Interviewer: The target is a tetratricopeptide repeat protein from Priestia flexa: MIYYLRGYAYTELKEYERAEQELKESVRLDSNFHEGYYYLALLNAELNHVDEAKENVEKALEIEPANKKYQDLQRKLN

The starting nanobody, numbered sequentially along its chain, is: QVQLVESGGGVVQTGDSLMLSCTVSGHISNIVVMGWFRQTPRKQREFVAAILTIDGEEIYGNSVKGRFTVSRDNAKNMVYLRMNSLKPEDTAVYFCAVLRATFLPNGGILLEWYWGQGTQVTVSS

The predicted pose of the binder on its target:
């Protein structure tokens, strides 16, 4: 939880390298944290790291397949 | 709702110092970031300085590093911006802002920015 909040904050403040580190830690500590995977995918897409974005949104969808915003992101990336 | 009221803006000269204050009230639980942004008419809103409440880390925009200091008073729910060595390019409307987390029943997290109405800072040559 703390890692997700800090990663979100760093993203909003455009501290992207630190944001990615924190968001990766959030999903490493809780592999079922689908919101963490989704936000990491958003950050990856912002940085034009499209392959990583696709991988992370796919993980979010594996956990919560019916989530509309995850589906929308996956569609935009394909 | 969160309410933010800025004060301390004004007209100063190049090289002057100025301190902005912001009172934060209302639903102030779970604030993750307290900070300052600025806006000129021709540019997007620019990050100035912030404090991450989890650990007290101070983060500064590149254009203000070494000149500006952000601080807070937890007892009074206030955040401050001390601006030293002011330049004409620091002229802007300065907004106090907080990022607040809401924990949802499903375990989700909603993160929202709340903004003050802004205070004008004008730096003359």
């Amino acid at each position: 939880m703390i890692y997700y909040l800090r990663g979100y904050a760093y993203t909003e403040l455009k501290e992207y390298e630190r944001a990615e580190q924190e968001l990766k830690e959030s999903v490493r500590l809780d592999s079922n944290f689908h919101e963490g995977y989704y936000y990491l995918a958003l950050l990856n897409a912002e940085l034009n790291h499209v392959d990583e974005a696709k991988e992370n949104v796919e993980k979010a969808l594996e956990i919560e397949p019916a989530n509309k915003k995850y589906q929308d992101l996956q569609r935009k990336l394909n | 709702q969160v309410q933010l009221v800025e004060s301390g803006g004004g007209v100063v000269q190049t090289g002057d110092s100025l301190m902005l204050s912001c009172t934060v009230s209302g639903h102030i639980s779970n604030i993750v970031v307290m900070g300052w942004f600025r806006q000129t008419p021709r540019k997007q809103r620019e990050f100035v300085a912030a404090i991450l409440t989890i650990d007290g880390e101070e983060i500064y925009g590149n254009s203000v590093k070494g000149r500006f200091t952000v601080s807070r008073d937890n007892a009074k729910n206030m955040v401050y911006l001390r601006m030293n060595s002011l330049k004409p390019e620091d002229t802007a409307v300065y907004f106090c802002a907080v990022l607040r987390a809401t924990f949802l029943p499903n375990g989700g997290i909603l993160l929202e920015w709340y903004w003050g109405q802004g205070t004008q800072v004008t730096v003359s040559s």

Designer: All structures and binding changes here are computed predictions, not laboratory measurements.

Interviewer: Does binding rise after the first trial's binder mutations, I54W/L111Y?

Designer: No, predicted binding falls sharply. In CDR2, Ile54 lies against target Ile2, whereas tryptophan meets target Arg6 and Ala9. In CDR3, Tyr111 keeps leucine's contacts with target Leu5 and Tyr8, but nearby Ile109 loses its backbone hydrogen bond to target Glu35. The added bulk may shift the fit.

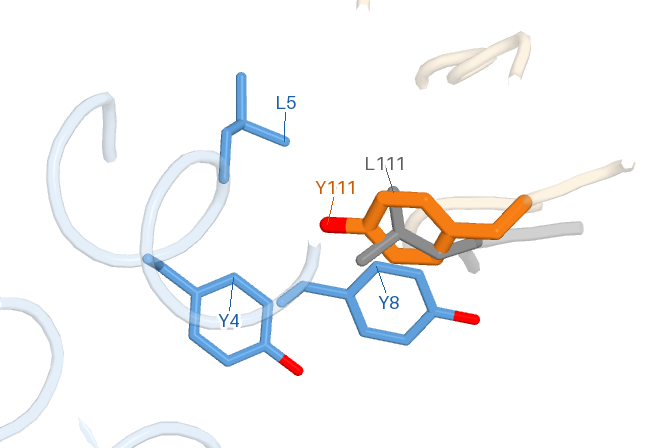
L111Y beside target Tyr4, Leu5 and Tyr8, with the old side chain gray, the new one orange and target residues blue. Here and below, any dashes link polar atoms that lie close in one sampled model; a bond that most other predictions lack is treated as absent in the text.

Interviewer: Is A50W/I54V harmful or helpful to the complex?

Designer: Very harmful, the prediction says. In CDR2, Ala50 only grazes target Leu13, so tryptophan may lack room, while valine shortens the side chain that reaches target Ile2. The variant has no reliable placement, so both explanations are guesses.

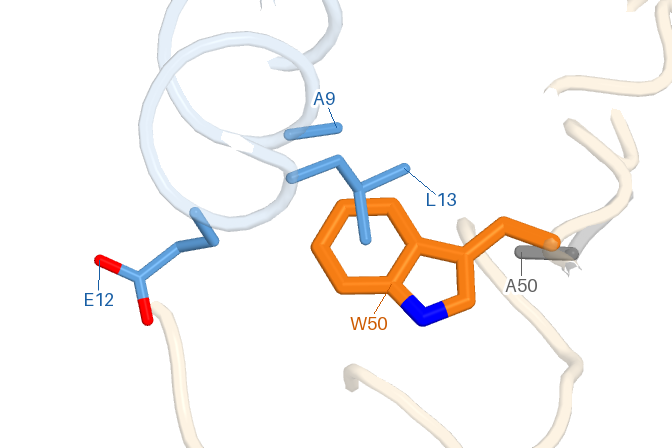
A50W laid onto the earlier pose, near target Ala9, Glu12 and Leu13.

Interviewer: Is the interaction likely to be reinforced by L52N/L111F?

Designer: No, it is predicted to stay about level, and the starting design remains the current lead. Asn52 in CDR2 still meets target Tyr10 and adds a hydrogen bond to the backbone of target Arg6. Binder Phe111 reaches target Tyr4 as well as Leu5 and Tyr8. Losses may cancel these gains, including binder Asp55's salt bridge to target Arg6 and binder Glu57's hydrogen bond to target Tyr10.

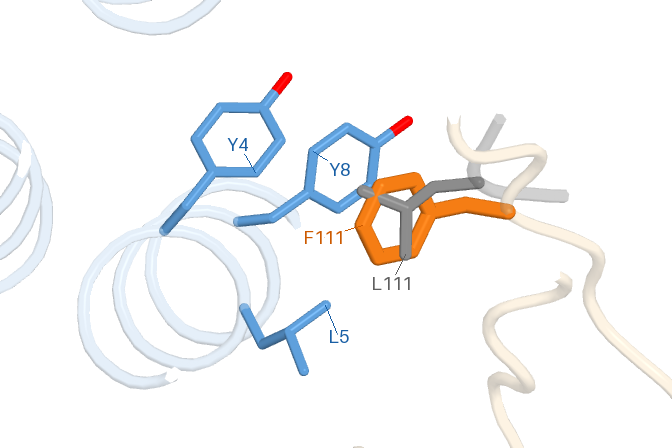
L111F with target Tyr4, Leu5 and Tyr8.

Interviewer: Could L99I/F103I boost affinity?

Designer: No, expected affinity drops steeply. In CDR3, Leu99 rests on target Tyr8 and Ala9, and Phe103 on target Met1. Both replacements are hydrophobic, yet no dependable complex emerges, suggesting that shape matters at one or both positions.

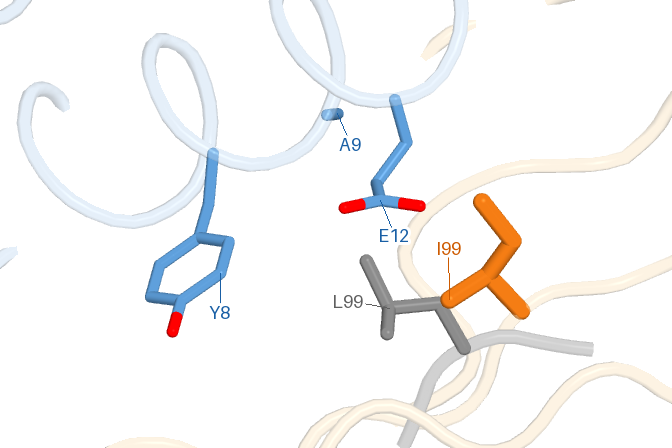
L99I with target Tyr8, Ala9 and Glu12.

Interviewer: Does binding rise after V33Y/E57V/I109Y?

Designer: No, modelled binding falls a long way, and the binder sits differently. Position 33 in CDR1 moves from target Ala9 to Leu5 and Tyr8, while binder position 109 leaves target Met1, Tyr4, Phe33 and Glu35 for Leu13, Glu15 and Arg18. In CDR2, valine cannot replace Glu57's bonds to target Tyr10 and Arg18, which may help set the original orientation.

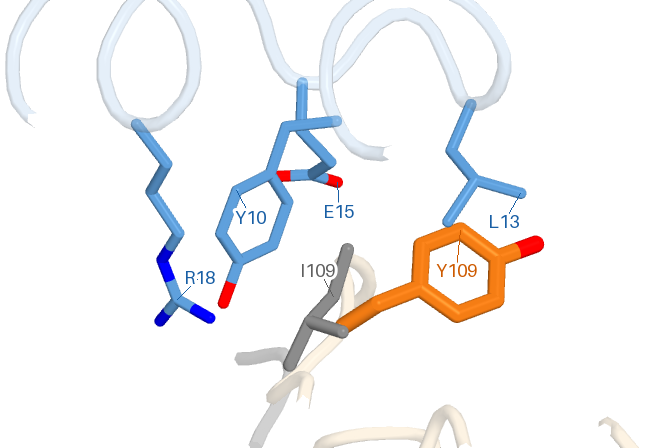
I109Y with the old binder laid onto the new pose, near target Tyr10, Leu13, Glu15 and Arg18.

Interviewer: Does L52F/I54L/L111R help or harm the complex?

Designer: It is predicted to harm it badly, leaving no trustworthy arrangement. Binder Arg111 would bring charge where leucine covers target Leu5 and Tyr8, a plausible cost. The CDR2 mutations also reshape side chains facing target Tyr10 and Ile2, so the blame cannot be assigned.

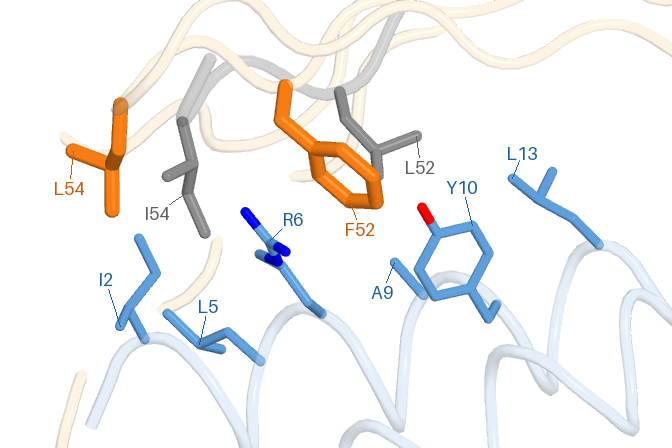
L52F/I54L with target Ile2, Leu5, Arg6, Ala9, Tyr10 and Leu13.

Interviewer: Is I59A/L111F likely to reinforce the interaction?

Designer: No, it is predicted to undermine it. Binder Phe111 again gains target Tyr4, but Ala59 in CDR2 loses target Tyr10 and keeps only Glu15. Hydrogen bonds to target Tyr10 and Glu35 also disappear. Uncovering Tyr10 may cost more than the new ring supplies.

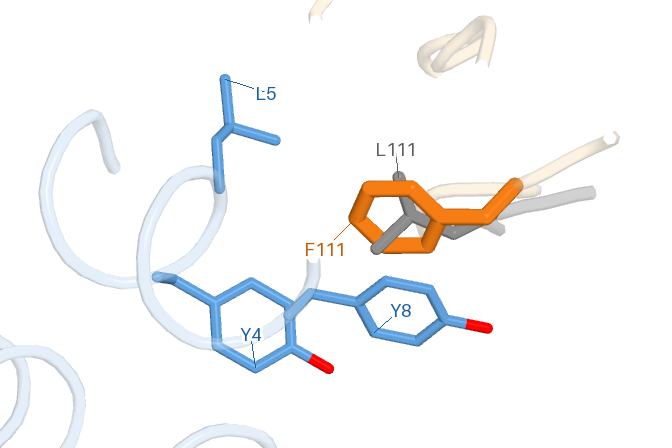
L111F beside target Tyr4, Leu5 and Tyr8.

Interviewer: Could L52E/I109N strengthen binding?

Designer: No, computed binding is much weaker, with no clear docking position. Binder Leu52 covers target Tyr10, and binder Ile109 lies among target Met1, Tyr4 and Phe33. Charged or polar replacements may sacrifice that hydrophobic packing without finding compensating partners.

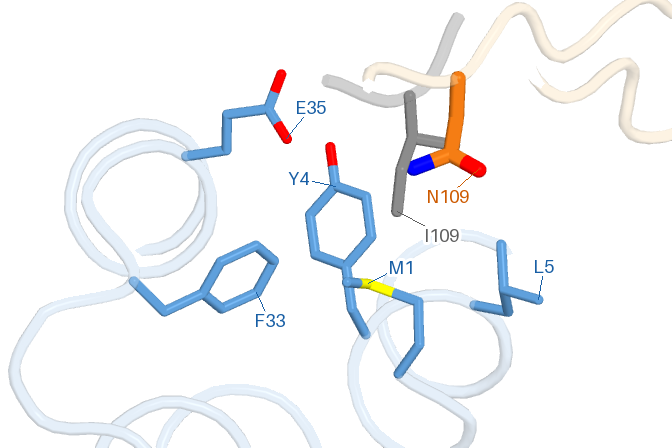
I109N with target Met1, Tyr4, Leu5, Phe33 and Glu35.

Interviewer: Does binding rise after G108E/L111F?

Designer: Yes, predicted binding rises, and this becomes the current lead. Binder Phe111 adds target Tyr4 to its Leu5 and Tyr8 contacts, this time with the CDR2 bonds intact. Glu108 in CDR3 only brushes target Glu35 and Lys69. A ring plausibly suits this tyrosine-rich patch, though neither mutation is tested alone.

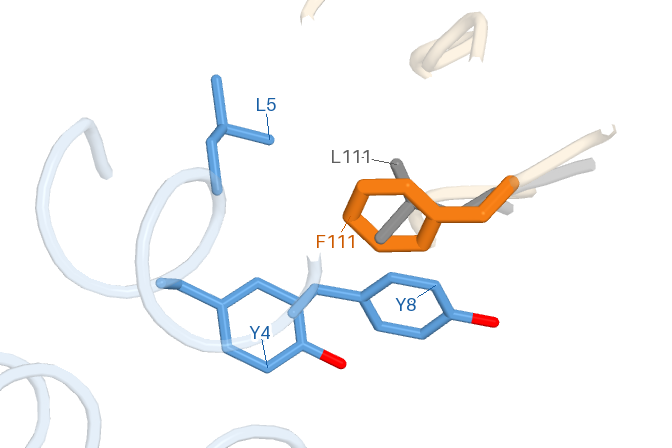
L111F near target Tyr4, Leu5 and Tyr8.

Interviewer: Is D55E/L99A harmful or helpful?

Designer: Strongly harmful in the prediction, which cannot place the binder with confidence. Glutamate keeps binder Asp55's charge, but its length may distort the salt bridge to target Arg6. Alanine removes most of the binder side chain resting on target Tyr8.

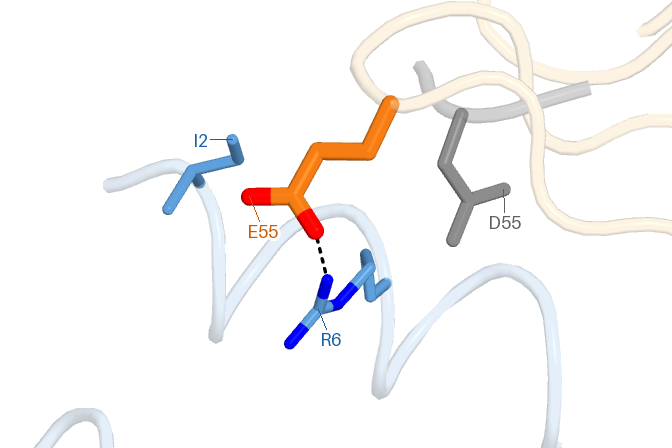
D55E with target Ile2 and Arg6.

Interviewer: Is the interaction likely to be reinforced by V32I/I59L/I109T?

Designer: Yes, it is predicted to strengthen, and all three enter the current lead. Binder Thr109 gives up target Met1 and Leu5, keeps Tyr4, and hydrogen-bonds to target Glu35 through both backbone and side chain. Ile32 in CDR1 stays on target Leu5, binder Leu59 keeps target Tyr10 but leaves Glu15, and binder Phe111 gains target Tyr39. Pairing a hydroxyl with a carboxylate may help, but its share is unknown.

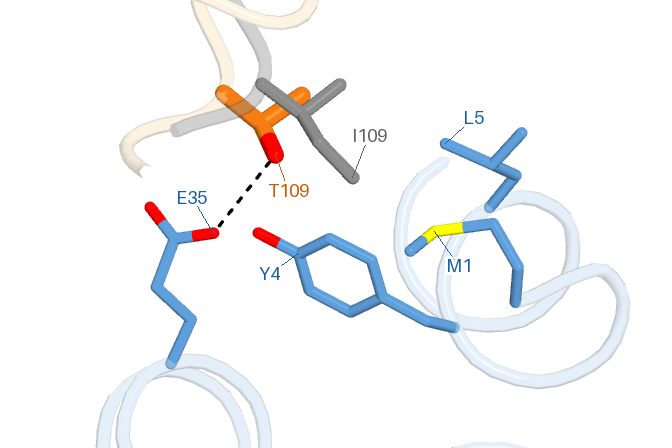
I109T with target Met1, Tyr4, Leu5 and Glu35.

Interviewer: Could L59F/L99R/F111L boost affinity?

Designer: No, expected affinity falls heavily, and no convincing complex forms. Binder position 111 loses the ring that meets target Tyr4, Leu5, Tyr8 and Tyr39. Arginine's charge beside target Tyr8, or phenylalanine's bulk beside target Tyr10, could also hurt.

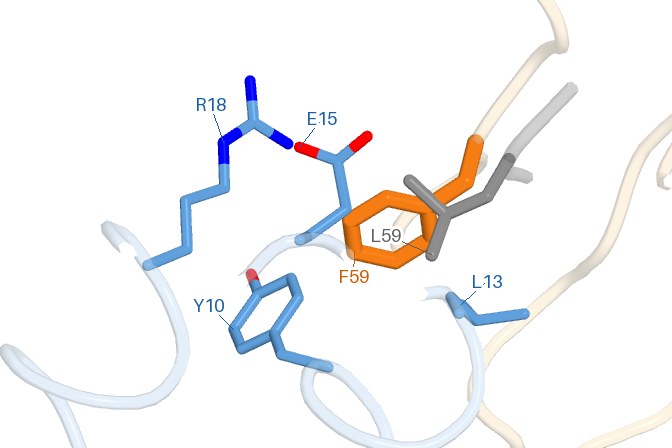
L59F with target Tyr10, Leu13, Glu15 and Arg18.

Interviewer: Does binding rise after I54V/F103H?

Designer: No, predicted binding falls. In the current lead, Ile54 and Phe103 both reach target Leu5. Valine keeps target Ile2 and picks up Arg6, while histidine keeps only target Met1. Both therefore withdraw from Leu5, suggesting that covering this hydrophobic residue matters.

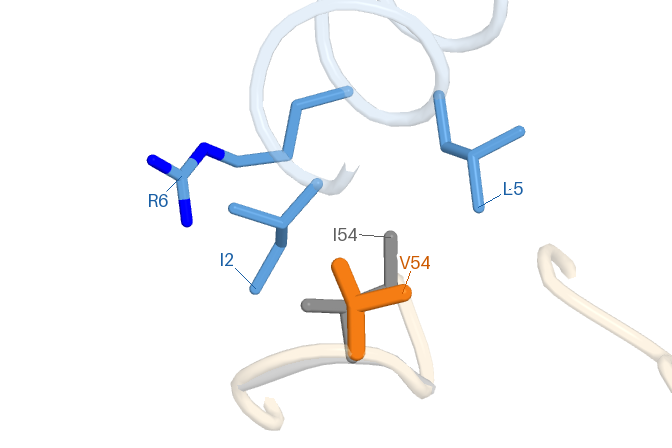
I54V with target Ile2, Leu5 and Arg6.

Interviewer: Does I54T/D55A/E108L harm or help the complex?

Designer: It does severe harm in the prediction. The current lead has salt bridges from Asp55 to target Arg6 and, by now, from Glu108 to target Lys69. Both acids go, and threonine brings polarity toward target Ile2 and Leu5. With the variant's placement uncertain, any of these could be responsible.

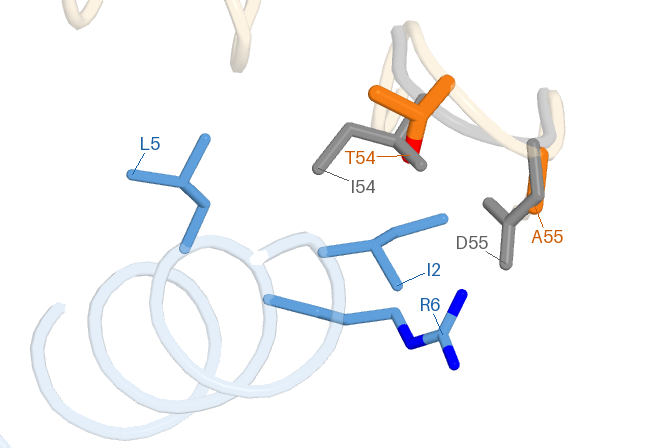
I54T/D55A laid onto the earlier pose, near target Ile2, Leu5 and Arg6.

Interviewer: Is E108M/F111W likely to reinforce the interaction?

Designer: Yes, modelled binding improves, making this the current lead. Binder Met108 trades the salt bridge for packing against target Glu35 and Tyr70, so that bridge appears dispensable. Binder Trp111 leaves target Tyr39 but keeps Tyr4, Leu5 and Tyr8, and hydrogen-bonds to Tyr4, as binder Thr109 now does too. Binder Leu99 gains target Glu12. Tryptophan's broad ring and NH group may suit this patch, though methionine could share the credit.

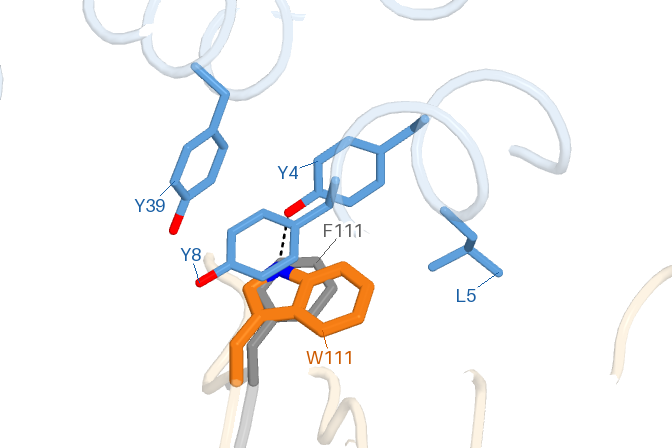
F111W with target Tyr4, Leu5, Tyr8 and Tyr39.

Interviewer: Could D55L/F103E boost binding?

Designer: No, it greatly reduces predicted binding. Binder Leu55 touches target Arg6 but cannot pair with its charge, and binder Glu103 finds no stable partner where phenylalanine covers target Met1 and Leu5. Binder Thr109 also loses target Tyr4. New bonds from binder Glu57 to target Arg6 and binder Trp111 to target Tyr39 apparently cannot compensate.

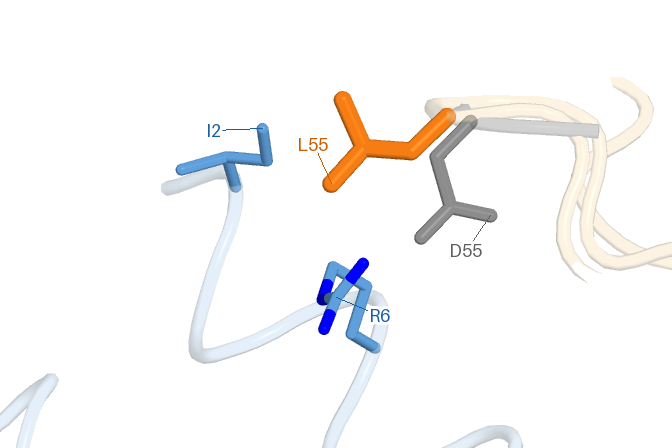
D55L with target Ile2 and Arg6.

Interviewer: Does binding rise after I54D/A101K?

Designer: No, computed binding drops sharply, with no reliable structure to inspect. Binder Ile54 sits against target Leu5, and Ala101 in CDR3 just skims it. Placing charges beside that hydrophobic side chain is probably unfavorable.

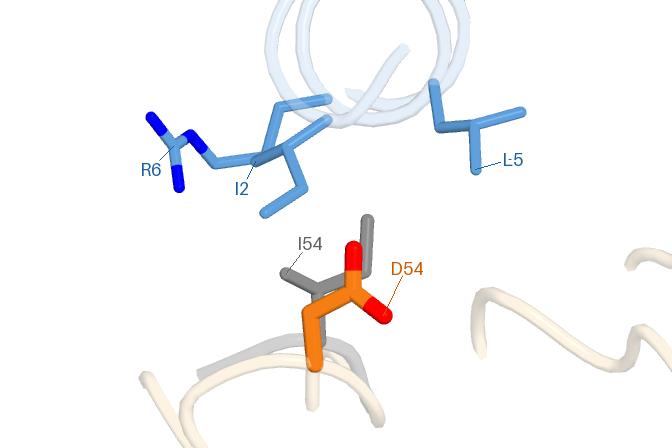
I54D laid onto the earlier pose, near target Ile2, Leu5 and Arg6.

Interviewer: Is I32P/F103S/T109N harmful or helpful?

Designer: Very harmful, by prediction, and the binder's position becomes uncertain. Proline may distort CDR1 at target Leu5, and serine removes the ring covering target Met1 and Leu5. Asparagine, though polar, may not reproduce threonine's hydrogen bonds to target Tyr4 and Glu35.

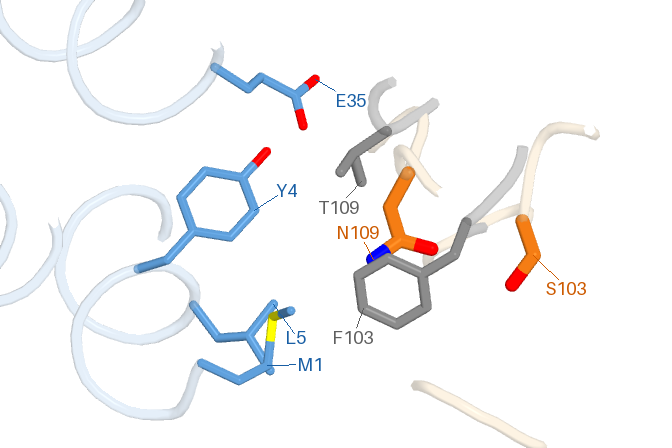
T109N/F103S laid onto the earlier pose, near target Met1, Tyr4, Leu5 and Glu35.

Interviewer: Is the interaction likely to be reinforced by G107S/W113Y?

Designer: No, it is predicted to weaken greatly. The local contacts do not explain this: in CDR3, Ser107 settles against target His34, and Tyr113 keeps the hydrogen bond to target Glu12. The cost may be indirect, since binder Leu99, Met108 and Thr109 lose packing against target Glu12, Tyr70 and Tyr4, respectively.

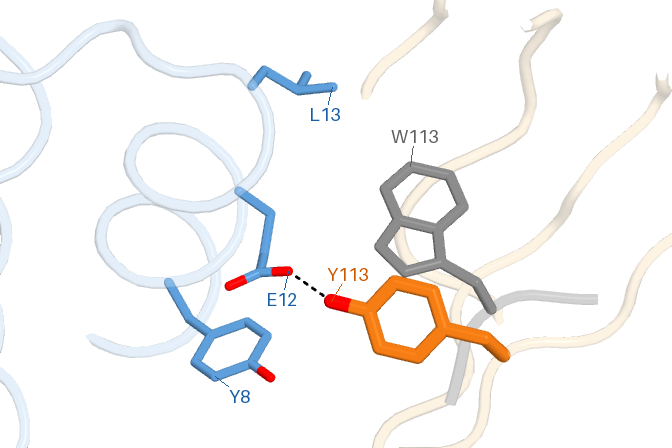
W113Y with target Tyr8, Glu12 and Leu13.

Interviewer: Which design comes out best overall?

Designer: The one carrying V32I/I59L/G108M/I109T/L111W relative to the start. Its interface is confidently modelled, and its predicted binding is far better than the starting design's. Its sequence is: QVQLVESGGGVVQTGDSLMLSCTVSGHISNIIVMGWFRQTPRKQREFVAAILTIDGEELYGNSVKGRFTVSRDNAKNMVYLRMNSLKPEDTAVYFCAVLRATFLPNGMTLWEWYWGQGTQVTVSS

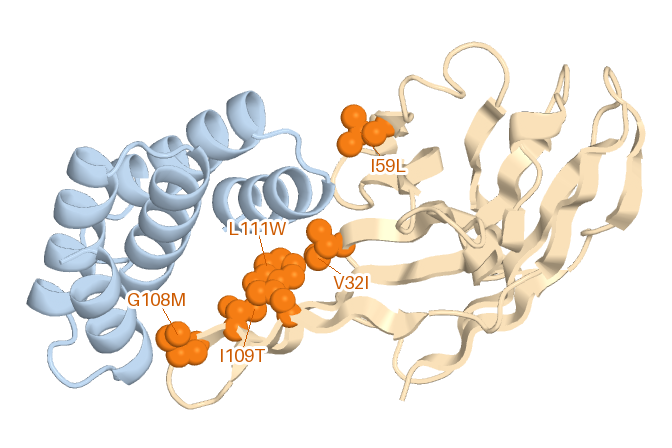
The whole final complex, with the target pale blue, the binder pale orange and side chains that differ from the start as orange spheres.

Interviewer: What does this target want from a binder?

Designer: The predictions favor hydrophobic cover along the target's first helix, edged by polar bonds. In CDR3, they favor Trp111 against target Tyr4, Leu5 and Tyr8, Thr109 bonding to target Tyr4 and Glu35, and Met108 reaching target Tyr70. Binder Ile32, Ile54 and Phe103 surround target Leu5, binder Leu99 covers target Tyr8, and binder Leu52 and Leu59 cover target Tyr10. Binder Val33 and framework Phe47 extend the cover to target Ala9 and Leu13.

They also favor keeping the acids Asp55 and Glu57 on the binder, opposite target Arg6 and Arg18, and binder Trp113 bonded to target Glu12. They disfavor charges around target Leu5, smaller side chains at binder positions 59, 99 and 103, and bulky new rings in CDR2. Because every trial combines mutations, each preference for a single position remains an inference.